Researcher: How does a nanobody grip a site that mixes acidic, proline- and glycine-containing loops with hydrophobic and basic side chains on strands? The target is a VOC domain-containing protein.

Target sequence: MDVEFQPGRNIAMKIPPHEHQNTVRFYRDVLRFTEMPATGGDDTPRFEFGDKVLWLDKVPGLSQAEIWLEVITNDIGEAAEYLKEQDCHRRDEIEPLPEGLKAFWISSPSNIIHLVASSDDT

Starting nanobody: QVQLVESGGGSVQAGGSLRLSCAASGVTSRISLMGWFRQAPGKQREFVAAINTGSGTIYYADSVKGRFTITRDNAKNTMYLQMDSLKPEDTAVYYCNAEEVYGSLLLREYWGQGTQVTVSS

Here is the predicted structure of the unmutated complex.
Amino acid sequence: MDVEFQPGRNIAMKIPPHEHQNTVRFYRDVLRFTEMPATGGDDTPRFEFGDKVLWLDKVPGLSQAEIWLEVITNDIGEAAEYLKEQDCHRRDEIEPLPEGLKAFWISSPSNIIHLVASSDDT
Amino acid sequence: QVQLVESGGGSVQAGGSLRLSCAASGVTSRISLMGWFRQAPGKQREFVAAINTGSGTIYYADSVKGRFTITRDNAKNTMYLQMDSLKPEDTAVYYCNAEEVYGSLLLREYWGQGTQVTVSS
Repeated sequence: MDVEFQPGRNIAMKIPPHEHQNTVRFYRDVLRFTEMPATGGDDTPRFEFGDKVLWLDKVPGLSQAEIWLEVITNDIGEAAEYLKEQDCHRRDEIEPLPEGLKAFWISSPSNIIHLVASSDDT
Repeated sequence: QVQLVESGGGSVQAGGSLRLSCAASGVTSRISLMGWFRQAPGKQREFVAAINTGSGTIYYADSVKGRFTITRDNAKNTMYLQMDSLKPEDTAVYYCNAEEVYGSLLLREYWGQGTQVTVSS
């Protein structure tokens, strides 16, 4: 079976607390993007971004904003082996994942965090 | 596995009312948002109403505010959309939606099959 990758729907902007309110106002009031109902435990703001969802995460201790991306694969085990063979660095320490969830974190060559997640519904 | 089943759709004249139901099974504590979307012919699917299951916060699209009421019966895992003062522009297929969130990038969405609402003038 050939492992396949496709873009996920979610983009997370990780934002220092002192910039967060102004960033939310930028998408909401300046660009006037469509704001979606907040979800998750902290009611994180999120916006329609074409066919994607842009999340504006407030991250204590962060000095500079970051973008985290999502990749969907047809086979999480094959994806992990393939990416290891390609010298891709695992970053599972960056954020805990629930037990049993078919996903893992990686860094791209330019050091951008990507979630690799299964399209499989468990 | 979350499964969503809508009911209560139908035809009604403008000014009338309908009540949609969404029965949910397989719901876990990770479901953080439940709501309704609709899609009219030739248009993109649009948000109608939602409840954040953690905070209890309720959201409505501006086009339905004051006319539609979303409620949830946690014991029955059933969500309702009371639609009053219906207009022809409310004509659409209405979809029940639920979201599981596992951190900032892990979102799993579940969709019902949809129920047709037709409002004639």

Modeller: It has to pair polar groups while covering nonpolar ones. Initially, CDR1 and CDR2 meet the target loop from P37 to D43, while CDR3 reaches the strands and forms salt bridges with target R9 and R46. Numbering is sequential along each chain. All structures and outcomes are computed, with no experimental confirmation.

Researcher: What does S55R+L105I+R108I do to the nanobody?

Modeller: It ranks lower and is dropped. R55 gains a salt bridge to target D43, and I108 meets target L101. However, I105 touches only target A12 and W55, giving up most of leucine's broad packing. No mutation can be blamed individually.

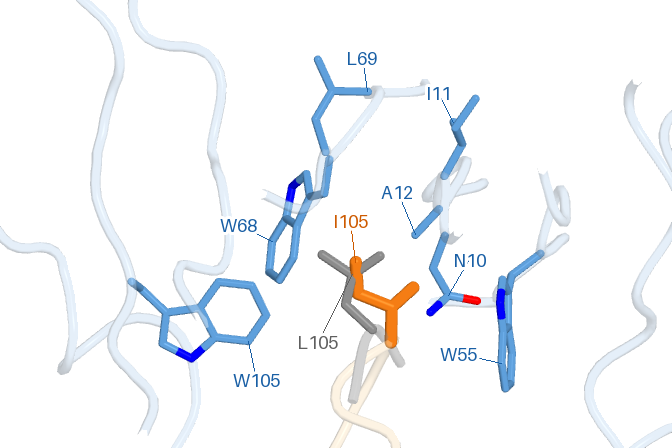
L105I near target A12, W55 and W105, with the old side chain gray, the new one orange and target residues blue. Here and below, any dashes link polar atoms that lie close in one sampled model; the discussion ignores those that don't recur across predictions.

Researcher: And A50W+N52K+Y102V?

Modeller: The calculation strongly disfavors it, so the starting design remains the baseline. Originally, A50 and Y102 rest on target P37 and P98, and N52 hydrogen-bonds to target A38 and D43. The variant cannot be placed reliably, so its contacts are unknown.

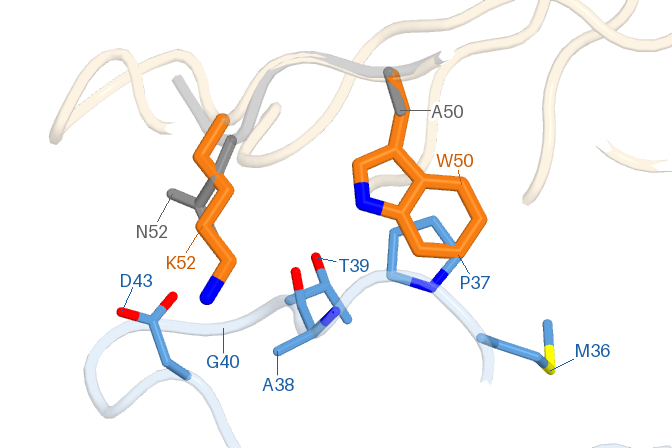
N52K and A50W laid onto the earlier pose, near target P37, A38 and D43.

Researcher: What about G103K in CDR3?

Modeller: It is predicted to bind more tightly and becomes the baseline. Glycine only grazes target E95, whereas lysine lies against it and forms a salt bridge. Complementing that acid probably helps.

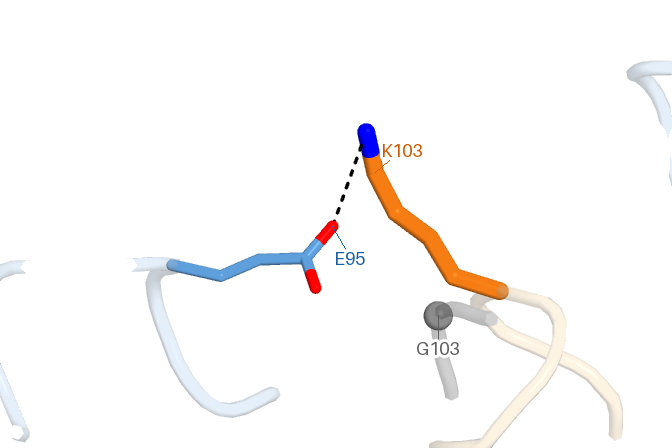
G103K beside target E95.

Researcher: How does L105I fare alone?

Modeller: It ranks higher and is kept. The branched side chain retains only target W105 and L115, but the nanobody shifts: Y102 now hydrogen-bonds to the backbone of target P96, and the backbone of L106 to target N10. These bonds may outweigh the losses, which include K103's salt bridge.

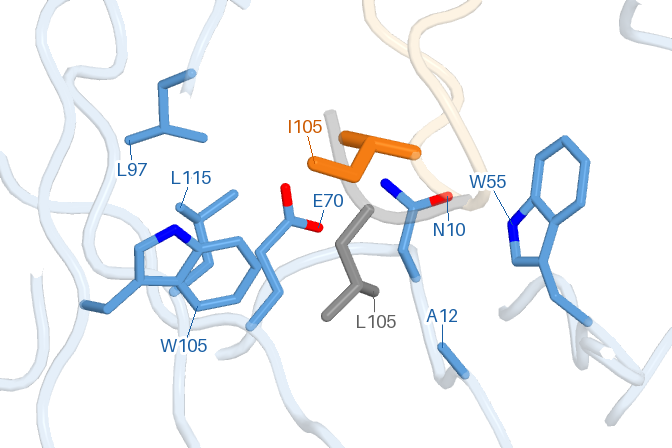
L105I near target N10, W105 and L115.

Researcher: What happens with N52S+L106N?

Modeller: It is predicted to bind much more weakly and is discarded. S52 keeps the hydrogen bond to target D43 but loses one to G40, and N106 loses the backbone bond to target N10. This round cannot separate the two effects.

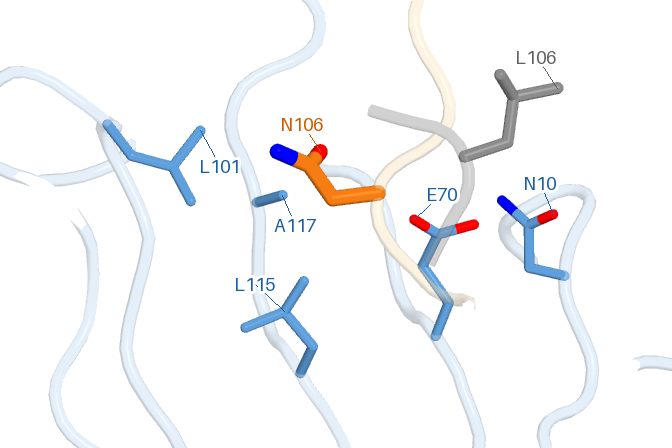
L106N near target N10 and E70, with the old binder laid onto the new pose.

Researcher: And N52T?

Modeller: It ranks about the same, so asparagine stays. Threonine gives up the bonds to target G40 and D43 and merely brushes A38. The contacts don't explain why this costs so little.

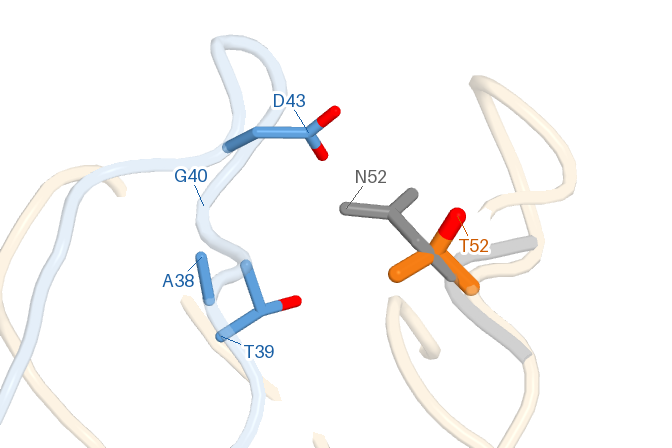
N52T beside target A38, G40 and D43.

Researcher: What about L33T+Y102F?

Modeller: The calculation is essentially indifferent, and the baseline stands. In CDR1, T33 trades packing against target P37 and T39 for a hydrogen bond to T39. F102 lacks the hydroxyl to bond with target P96 but still covers P96, L97 and P98, suggesting that the ring does much of the work.

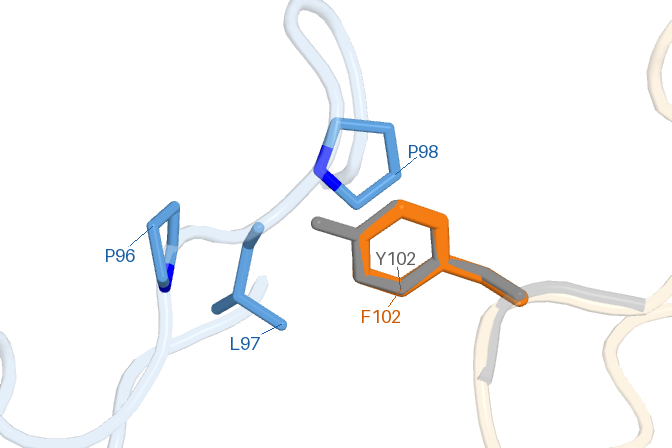
Y102F beside target P96, L97 and P98.

Researcher: What does R108S do?

Modeller: Predicted binding hardly changes, and arginine stays. Serine loses the hydrogen bond to the backbone of target D121 and finds no lasting partner. That bond, near the target's chain end, seems dispensable.

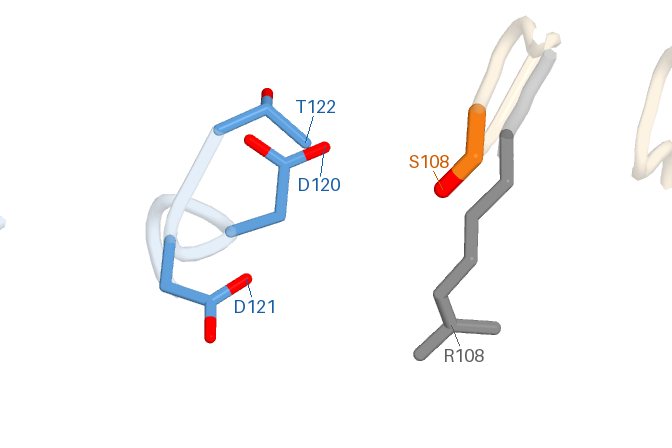
R108S near target D120, D121 and T122.

Researcher: And T53V+G54K in CDR2?

Modeller: The pair is favored by the calculation and carried forward. Neither threonine nor valine at 53 makes steady contact, but K54 reaches target G40, which glycine does not. Binder S32 and N52 gain bonds to that loop's backbone, and R30 to the backbone of target E99. The loops may seat better, though either mutation could be responsible.

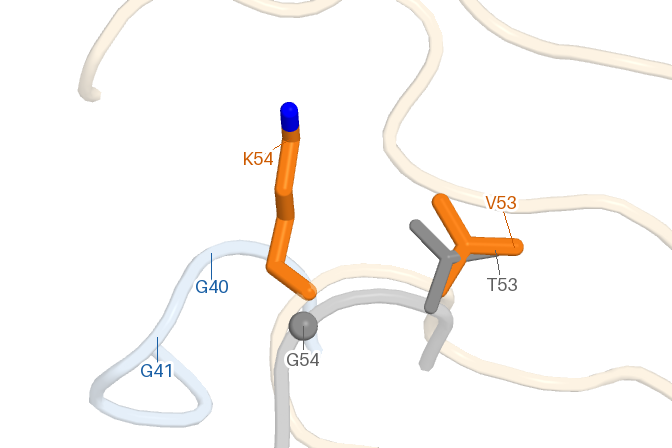
G54K and T53V near target G40 and G41.

Researcher: How about R30Y in CDR1?

Modeller: It ranks far lower and is dropped. Tyrosine rests on target P98 but loses arginine's bond to target E99. Binder S32, L33 and F47 also lose contacts along target P37 to G40, so the cost may be spread across the interface.

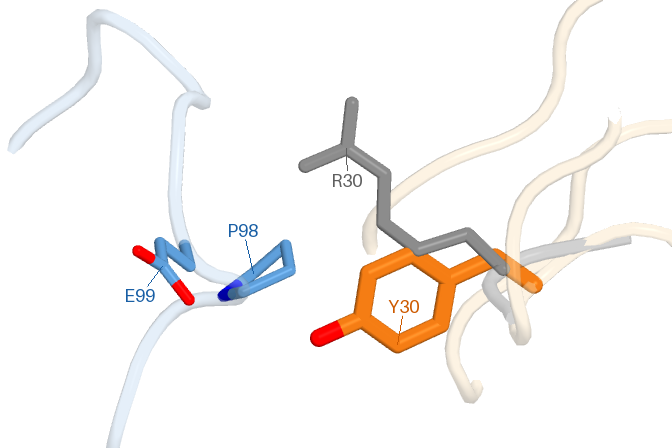
R30Y beside target P98 and E99.

Researcher: What comes of I31L+Y102W+I105V?

Modeller: It is predicted to bind more tightly and becomes the baseline. Position 31 still has no regular partner. W102 keeps the bond to target P96 and the packing against L97 and P98, as suits a ring bearing a hydrogen-bond donor. The smaller V105 retains target L115 and exchanges W105 for N10. The gain cannot be assigned to one mutation.

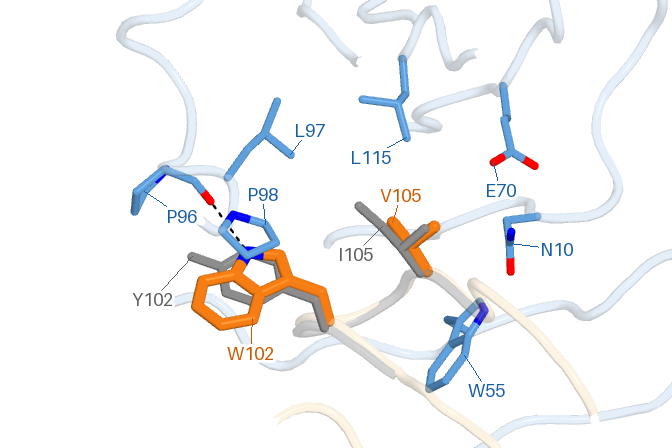
Y102W and I105V near target N10, P96, L97, P98 and L115.

Researcher: And L106Y in CDR3?

Modeller: The calculation disfavors it, so leucine stays. Leucine lies against target R9, its backbone bonded to N10. Tyrosine instead reaches target L101 and bonds to D121, apparently a poor exchange.

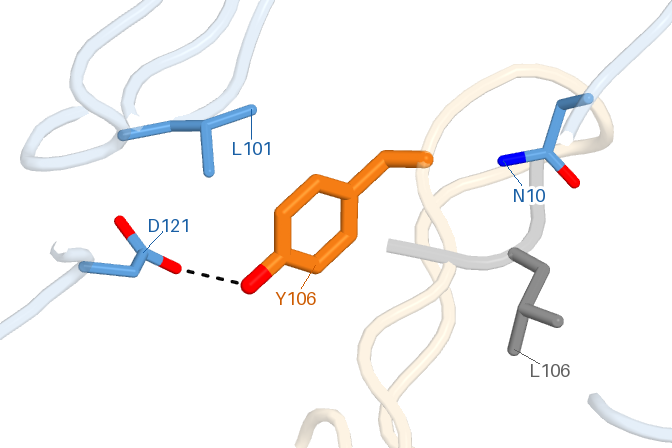
L106Y near target N10, L101 and D121, with the old binder laid onto the new pose.

Researcher: What does N52L do?

Modeller: It ranks lower and is not kept. Asparagine bonds to target D43 and the backbones of A38 and G40, while leucine only skims the loop. Since threonine loses bonds without penalty in an earlier baseline, the trouble may be a larger, wholly nonpolar group among polar neighbors.

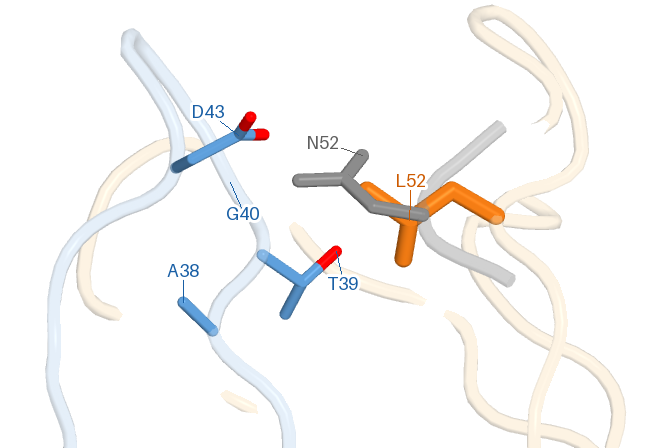
N52L beside target A38, T39, G40 and D43.

Researcher: How does L106S fare?

Modeller: It is predicted to bind far more weakly, leaving the baseline unchanged. Serine touches target L101 but loses R9 and N10, and binder S104 loses its backbone bond to target W55. Leucine may help hold this stretch of CDR3 in position.

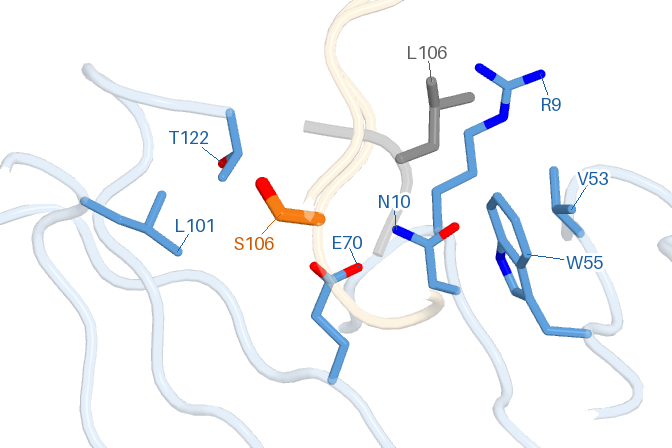
L106S near target R9, N10, W55 and L101.

Researcher: What about L33P?

Modeller: It is disfavored by the calculation and set aside. Proline covers target P37 and T39 as leucine does, but neighboring S32 loses its bond to target G40. Proline's restricted backbone may be the cause.

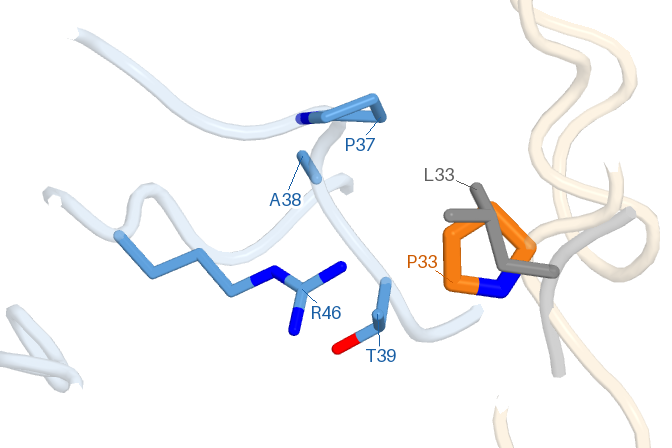
L33P beside target P37 and T39.

Researcher: And L106W?

Modeller: It ranks far lower and is dropped. Tryptophan settles against target L101 and L115 in place of R9 and N10, and the nanobody shifts, with L33 and N52 losing their packing against target T39. Its bulk probably forces a less suitable fit.

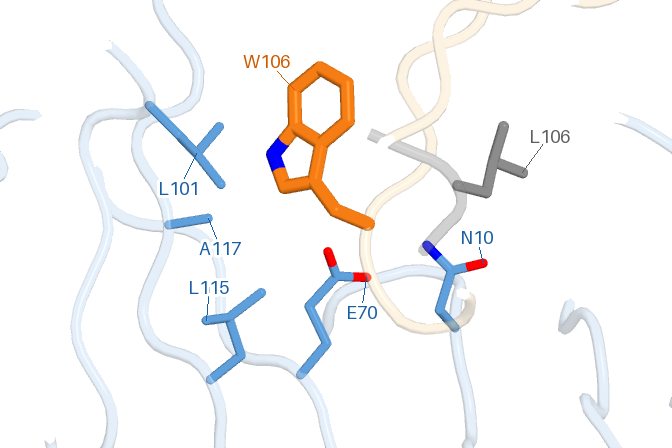
L106W near target N10, L101 and L115, with the old binder laid onto the new pose.

Researcher: Which design ranks highest overall?

Modeller: The one carrying I31L+T53V+G54K+Y102W+G103K+L105V. It ranks far above the start, and its interface is predicted with confidence.

Its sequence: QVQLVESGGGSVQAGGSLRLSCAASGVTSRLSLMGWFRQAPGKQREFVAAINVKSGTIYYADSVKGRFTITRDNAKNTMYLQMDSLKPEDTAVYYCNAEEVWKSVLLREYWGQGTQVTVSS

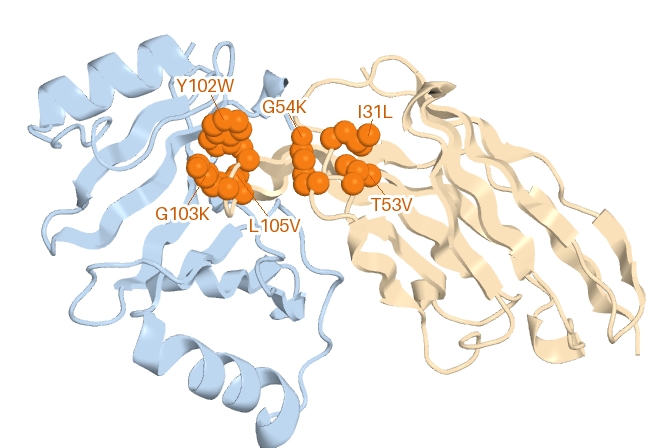
The final complex, with the target pale blue, the binder pale orange and side chains that differ from the start as orange spheres.

Researcher: So what does this target want from a binder?

Modeller: Along its P37 to D43 loop, the predictions favor nonpolar cover for P37, from binder L33, F47, A50 and Y59, and hydrogen bonding by binder S32, N52, S55, T57 and Y59. Valine at 53 and lysine at 54 are favored as a pair.

In CDR3, they favor an aromatic ring at 102 against target L97 and P98, lysine at 103 beside target E95, and a compact, branched hydrophobic residue at 105 against target L115. Leucine is preferred at 106, where every replacement tried loses the backbone bond to target N10. Binder E99 and E109 pair with target R46 and R9, though neither is varied.

The predictions argue against small polar or aromatic residues at binder position 106, tyrosine in place of R30, proline at 33 and leucine at 52.